Side-chain chemistry in a minibinder against a DUF493 protein

A surface that mixes hydrocarbon, charge and exposed backbone asks a binder to cover greasy side chains without stranding the polar groups beside them. The DUF493 domain-containing protein from Cryomorphaceae posed this problem across its helices, strands and loops. All structures and binding outcomes described here were computed rather than measured.

Target sequence: MNESDFERVKRTLDETHDWPAVFLFKFIVPSNIEKIARVEALFNSETAEIRLKESRNGKYTSISAREAMTSSESVLDCYKKASEIEGLIAL

Starting 90-residue minibinder: VPEEPYNQKAFLFLLEIMLRSGPEVFRRIREVFLEADFDEDEKKEIIERYEAAAEVLERRAGDDPRERRIARRLKELVEIMKEELEEEEQ

Predicted complex (target, then binder):
């Protein structure tokens, strides 16, 4: 990841949002209990609205999370940590 | 969660960086879409999000041949997804 690219996106997010702001995230992971738990751990379980939808054959799980994010850094950190999960794609 | 803002800018930033890392990300996206057997509504949402991303990446690419190739590969992937969805609707 290029550090200057990170800073550009951070500035863009800060210029277009007042914090805190509600963000919707959508990820798809293999239906592995550990990987699903890792995605859920990105969010505050008491305040985040999280929906899971398993694919018809059970191989993948779609995870939608709605959470009030406190800063542009927290949004980007969420995507960065999510990207470390093997088999994950972001939408 | 209808009508919540789509955070396209953050998504596009991460997608672009992942796609620049090599062809593995394209293959992963294809495998998930083809192997998951999501219902038609979920497939349509996935296609719409990646198609919108491909259009933005194409406009941003300008004359940069690497960026143009990335956008083209994503558009090709979206076409594969659309063909798969059309076959299921028959």
């Amino acid at each position: 990841m290029n550090e200057s690219d990170f800073e550009r996106v951070k500035r863009t997010l800060d210029e277009t949002h007042d914090w805190p702001a509600v963000f919707l995230f959508k990820f798809i992971v293999p239906s592995n209990i550990e990987k699903i738990a890792r995605v859920e751990a990105l969010f505050n379980s008491e305040t985040a609205e999280i929906r899971l939808k398993e694919s018809r054959n059970g191989k993948y799980t779609s995870i939608s999370a709605r959470e009030a994010m406190t800063s542009s850094e927290s949004v980007l950190d969420c995507y960065k940590k999510a990207s470390e999960i093997e088999g994950l794609i972001a939408l | 969660v209808p009508e919540e803002p789509y955070n396209q800018k953050a998504f596009l930033f991460l997608l672009e960086i992942m796609l620049r890392s090599g062809p593995e990300v394209f293959r992963r996206i294809r495998e998930v879409f083809l192997e998951a057997d999501f219902d038609e509504d979920e497939k349509k949402e996935i296609i719409e999000r990646y198609e919108a991303a491909a259009e933005v990446l194409e406009r941003r690419a300008g004359d940069d041949p690497r960026e143009r190739r990335i956008a083209r590969r994503l558009k090709e992937l979206v076409e594969i997804m659309k063909e798969e969805l059309e076959e299921e609707e028959q």

The starting design was the first baseline, and each candidate was compared with the baseline from which it was made. Swapping in F11→R, A36→K, E45→R and E88→I gave a much weaker predicted binder. The pose shifted, position 11 lost its packing against target A90 and L91, and position 36 left target S55, N57 and Y60. Salt bridges from the two glutamates to target K26 and R56 also disappeared, so no single loss could be blamed.

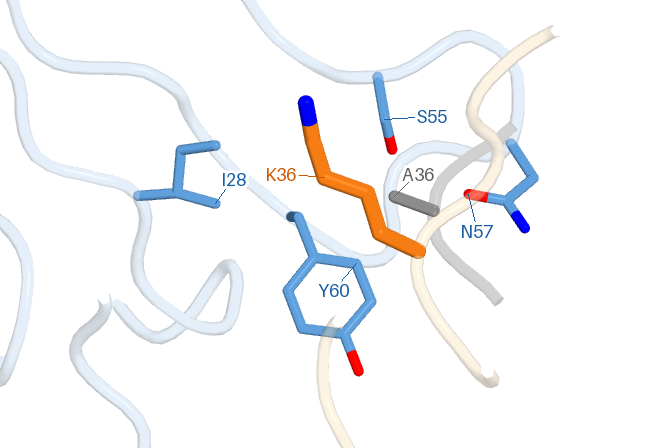
A36→K near target S55, N57 and Y60, with the old side chain gray, the new one orange and target residues blue. Throughout, dashed lines are the polar contacts of just the one model drawn; the description keeps to bonds found in a majority of the models.

Carrying M18→G, R28→I, A36→P and E45→D, the binder was predicted to interact far more weakly. Its R28 had rested against target G87 and I89, but the candidate could not be placed reliably. Glycine and proline may have destabilized the first and second helices.

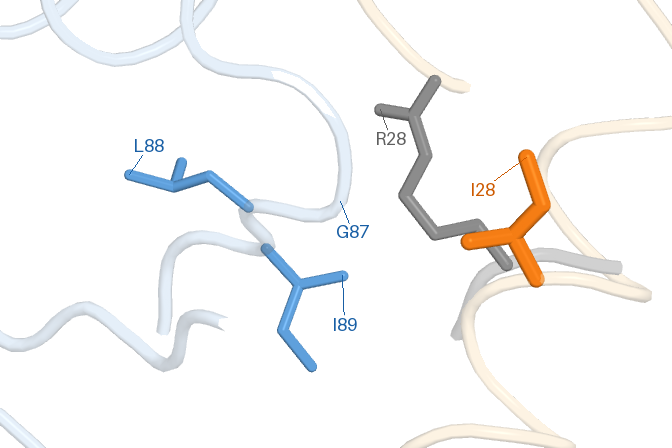
R28→I, superimposed on the baseline pose, beside target G87, L88 and I89.

The combined effect of N7→W, I29→W, E35→W and E88→M was to weaken the modelled interaction greatly. Binder N7 and I29 had lain against target F23 and I89, respectively. No dependable pose emerged, leaving crowding by the large indole rings as only a possible explanation.

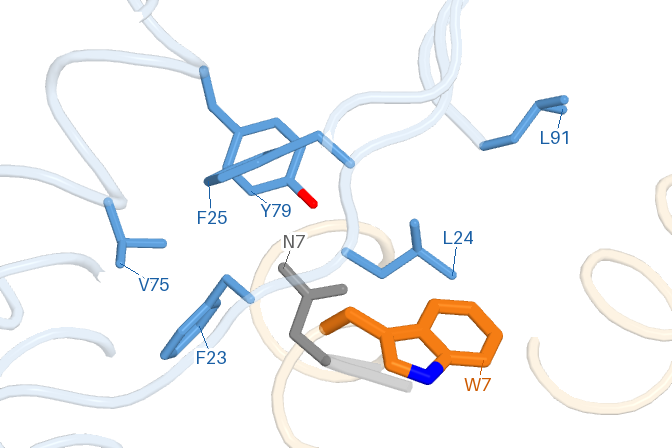
N7→W with target F23, F25, Y79 and L91.

In the presence of V32→A and E35→Y, predicted binding appeared diminished. In the second helix, alanine kept contact with target Y60 but no longer reached I28 or I89, while tyrosine gave up the glutamate's hydrogen bond to target Y60. Either loss could have contributed.

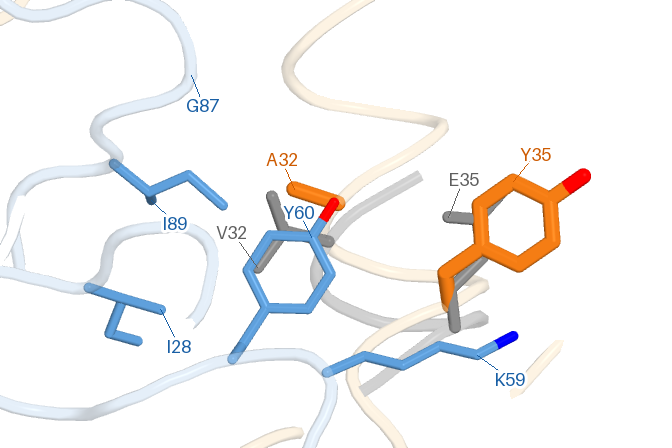
V32→A and E35→Y among target I28, Y60 and I89.

With F11→R and L15→Y swapped in, the design became a stronger predicted binder and the new baseline. In the first helix, arginine surrendered the phenylalanine's packing against target A90 and L91, and tyrosine only grazed target R8. These contacts did not explain the gain, which may have come from a shifted pose that paired binder E35 with target K59.

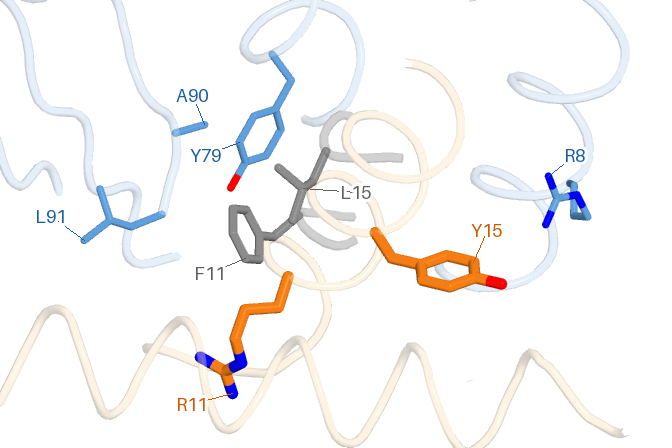
F11→R and L15→Y with target R8, Y79, A90 and L91.

Carrying Y6→E and E88→K, the binder roughly matched the baseline in predicted binding, and neither mutation was kept. Position 6 went from brushing target F23 to packing against A21 and F23. At position 88, a salt bridge to target R56 became an encounter between positive charges, suggesting that the bridge was dispensable or its loss offset.

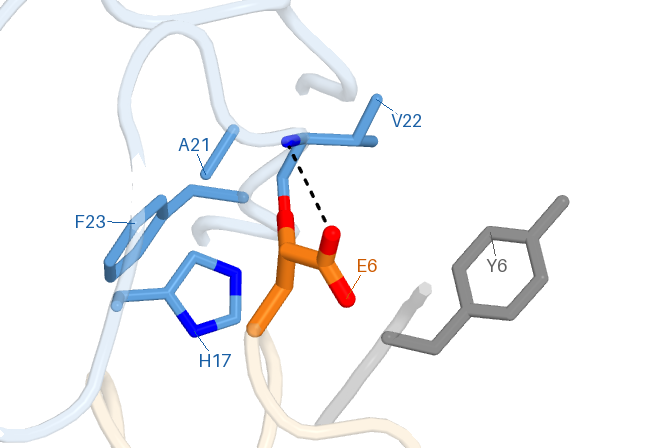
Y6→E near target A21 and F23, with the old binder overlaid on the new pose.

Together, Q8→L, E16→L, M18→K and A36→G strengthened the predicted interaction, and all entered the baseline. Where glutamine had made no lasting contact, binder L8 met target T12, L13 and F23. Position 16 traded a salt bridge with target R8 for packing against Y79. Binder K18 scarcely reached target D5, and G36 kept a backbone hydrogen bond to target S55. Better hydrophobic coverage of the target's helices was a plausible cause, although the pose also shifted.

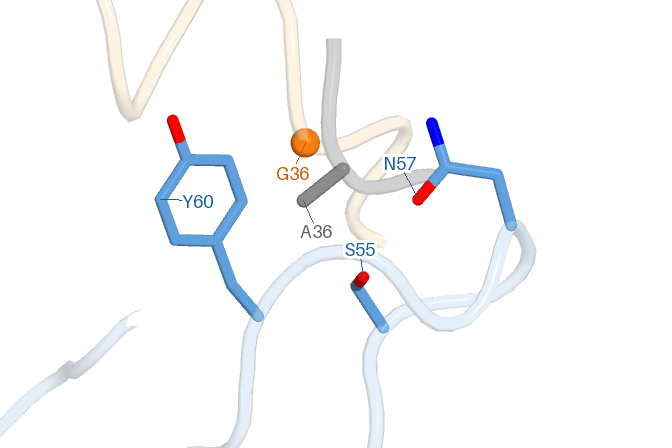
A36→G beside target S55, N57 and Y60.

With D39→Q and I46→Y present, computed binding appeared reduced. In the binder's loop, glutamine replaced a salt bridge to target K53 with a hydrogen bond and leaned on target R56. Tyrosine met the same target residues as isoleucine, I28 and L91. The lost charge, or a bulkier, more polar group on that aliphatic patch, may have been responsible.

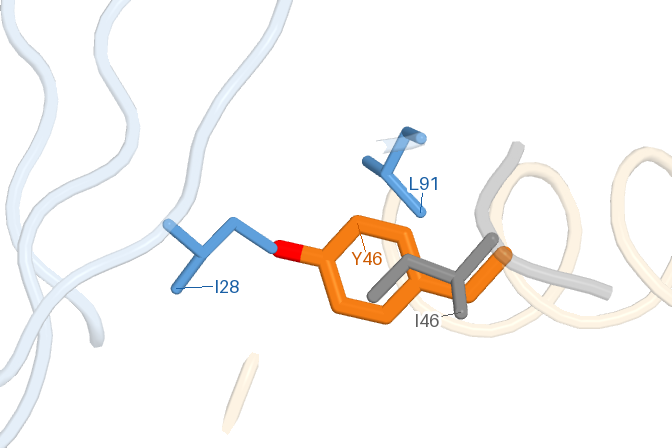
I46→Y against target I28 and L91.

Introducing V32→A and E42→D left a weaker predicted binder. Alanine retained target Y60 but lost I89, whereas the shorter acid preserved the salt bridge to target K53. Binder Y15 also lost contacts with target V9 and L76, so the cost may have arisen partly far from the mutations.

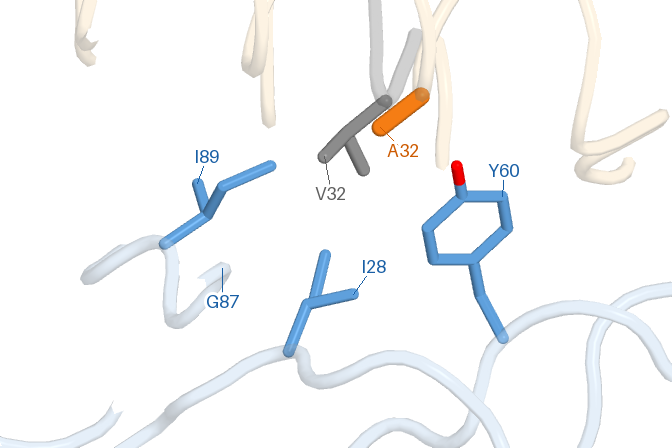
V32→A with target I28, Y60, G87 and I89.

Bearing R28→Q, E35→V, G36→L and D37→G, the binder formed a far weaker modelled interaction. Valine and leucine found new packing around target S55 in a shifted pose, but glutamine lost the salt bridge to target E86. Glycine abandoned the aspartate's salt bridge and backbone hydrogen bonds to target R56. Added hydrocarbon apparently could not make up for the disturbed polar contacts.

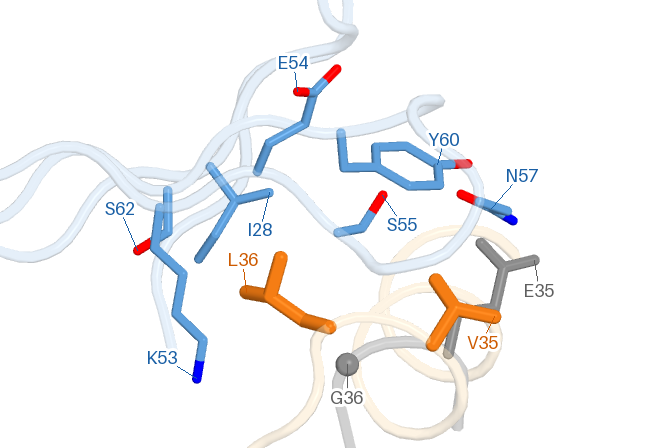
G36→L and E35→V near target I28, S55 and Y60, with the old binder overlaid on the new pose.

The main consequence of E35→D and D37→T was a sharp fall in predicted binding. Position 35 lost its backbone hydrogen bond to target N57, and threonine lay against target S55 instead of gripping R56. The binder adopted a different pose, again suggesting that its D37 helped to anchor the complex.

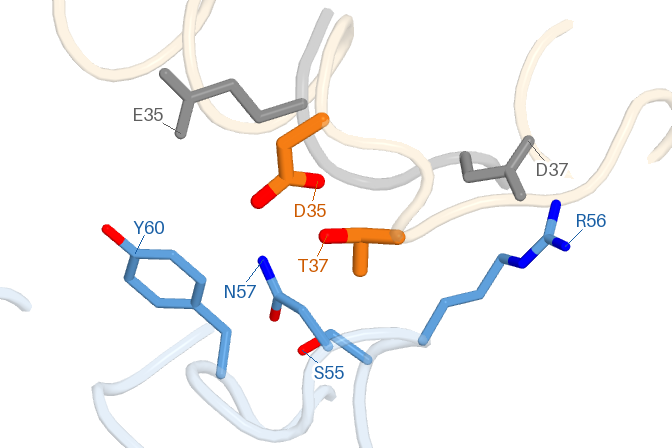
D37→T and E35→D near target S55, R56 and N57, with the old binder overlaid on the new pose.

In the presence of N7→H and R49→F, predicted binding appeared essentially unaffected, and the baseline stood. Histidine settled against target T12, which asparagine had only skimmed. Phenylalanine kept the arginine's packing against target L91 without its hydrogen bond to the backbone, hinting that this bond was not essential.

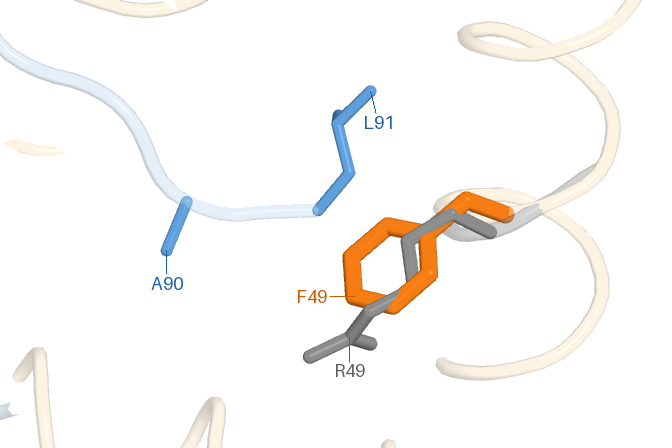
R49→F beside target A90 and L91.

Substituting Y15→W, F38→N, I46→V and R49→M produced a much weaker predicted binder, with no trustworthy pose. By this stage binder Y15 had lodged among target F6, V9 and L76, while binder F38 and I46 both covered target I28. Enlarging the first and shrinking the other two could have spoiled both hydrophobic patches.

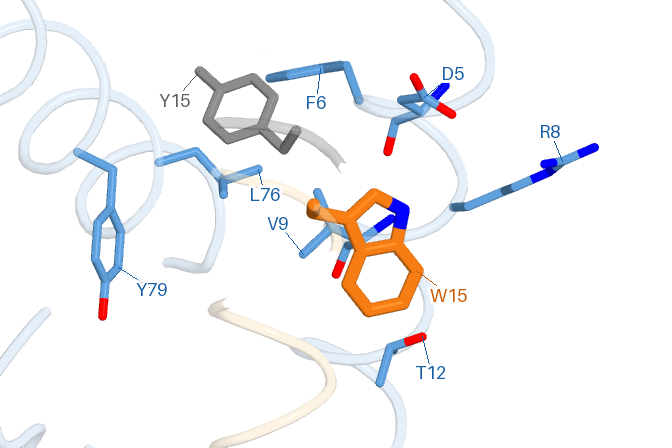
Y15→W, superimposed on the baseline pose, among target F6, V9 and L76.

Carrying L8→Y and R49→K, the binder was expected to interact more weakly. Tyrosine held none of the leucine's contacts with target T12, L13 and F23, and lysine stayed against target L91 but lost the hydrogen bond. The pose shifted, perhaps because a rigid ring fitted poorly where leucine had sat.

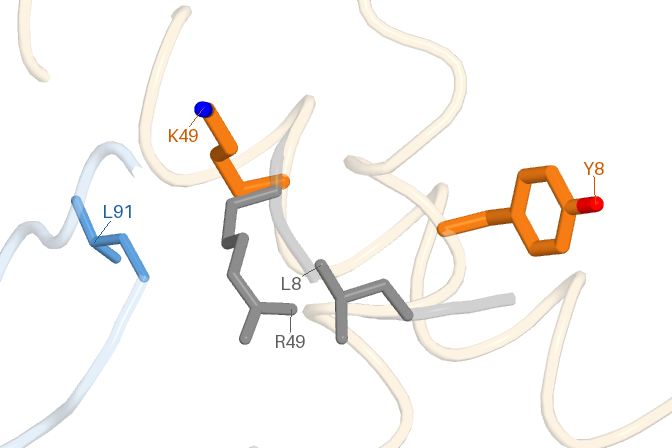
L8→Y and R49→K with target L91, the old binder overlaid on the new pose.

The net effect of G22→M and V32→A was to strengthen the predicted interaction, and both joined the baseline. Neither residue at position 22 made persistent target contact, and alanine again kept target Y60 while losing I89. Binder R28, however, gained hydrogen bonds to the backbone of target S83, I85 and L88. Because V32→A had also appeared in poorer candidates, its effect probably depended on context; methionine may have stabilized or repositioned the second helix.

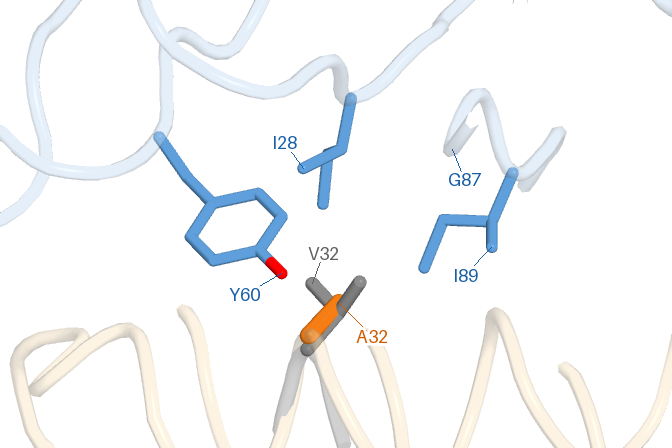
V32→A near target I28, Y60, G87 and I89.

With E4→R and E88→A present, modelled binding appeared greatly diminished. Position 4 lost its packing against target T16, and position 88 its salt bridge to target R56. Since that bridge had earlier been lost with little net effect, suspicion fell on the first helix, where binder L8, R11 and Y15 also shed contacts, but neither mutation was tested alone.

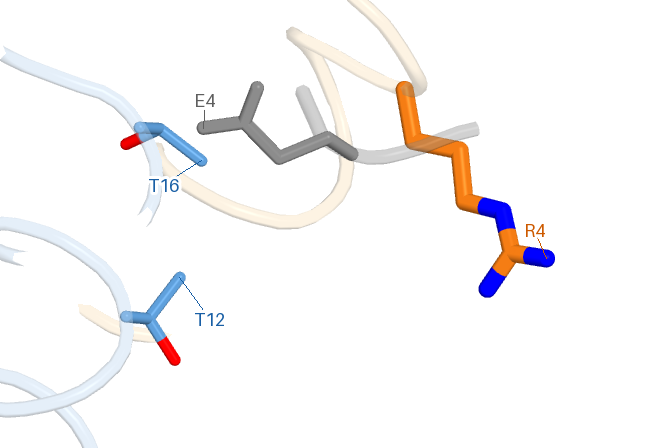
E4→R near target T12 and T16.

Swapping in E4→Y, L8→S, R28→W and R66→K yielded a far weaker predicted binder. Tyrosine left target T16, serine exchanged hydrophobic packing for a hydrogen bond to that threonine, and lysine lost the salt bridge to target D5. Tryptophan lay against target E86 and G87 without reproducing the arginine's hydrogen bonds, plausibly because an indole cannot donate in several directions as a guanidinium can.

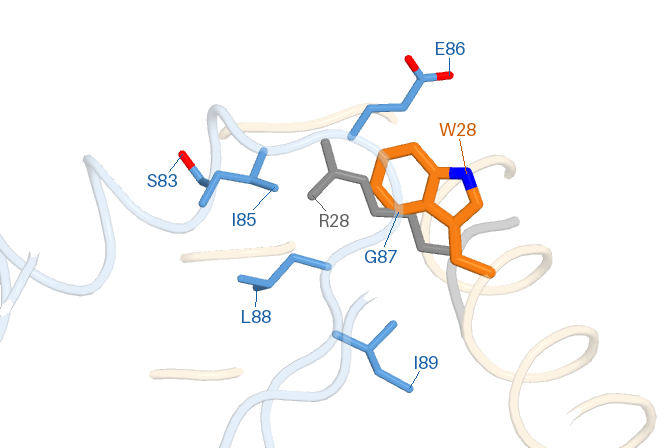
R28→W beside target S83, I85, E86, G87 and L88.

The best design was therefore the baseline carrying Q8→L, F11→R, L15→Y, E16→L, M18→K, G22→M, V32→A and A36→G. Its predicted binding was far better than that of the start, and its interface was modelled with confidence.

Final sequence: VPEEPYNLKARLFLYLIKLRSMPEVFRRIREAFLEGDFDEDEKKEIIERYEAAAEVLERRAGDDPRERRIARRLKELVEIMKEELEEEEQ

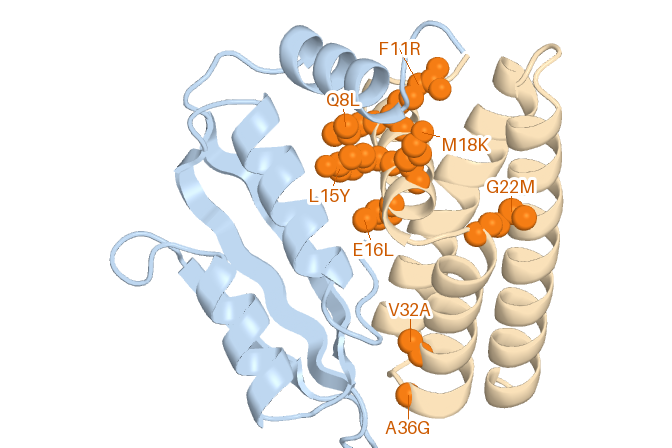
The final complex, with the target pale blue, the binder pale orange and the mutated side chains as orange spheres.

Although mutations always came in groups, the predictions favored a recognizable pattern. Hydrophobic contact came from leucine at binder position 8 against target T12 and L13, tyrosine at 15 against target F6, V9 and L76, and phenylalanine at 38 and isoleucine at 46 over target I28. Polar anchoring came from binder R28 donating to the target backbone, and from binder D37, D39 and E45 facing target R56, K53 and K26, respectively. The favored designs also kept glutamate at position 4 and a small residue at 36. The predictions argued against replacing binder D37 or R28, enlarging side chains that already packed well, and trading polar contacts around target R56 for hydrophobic bulk.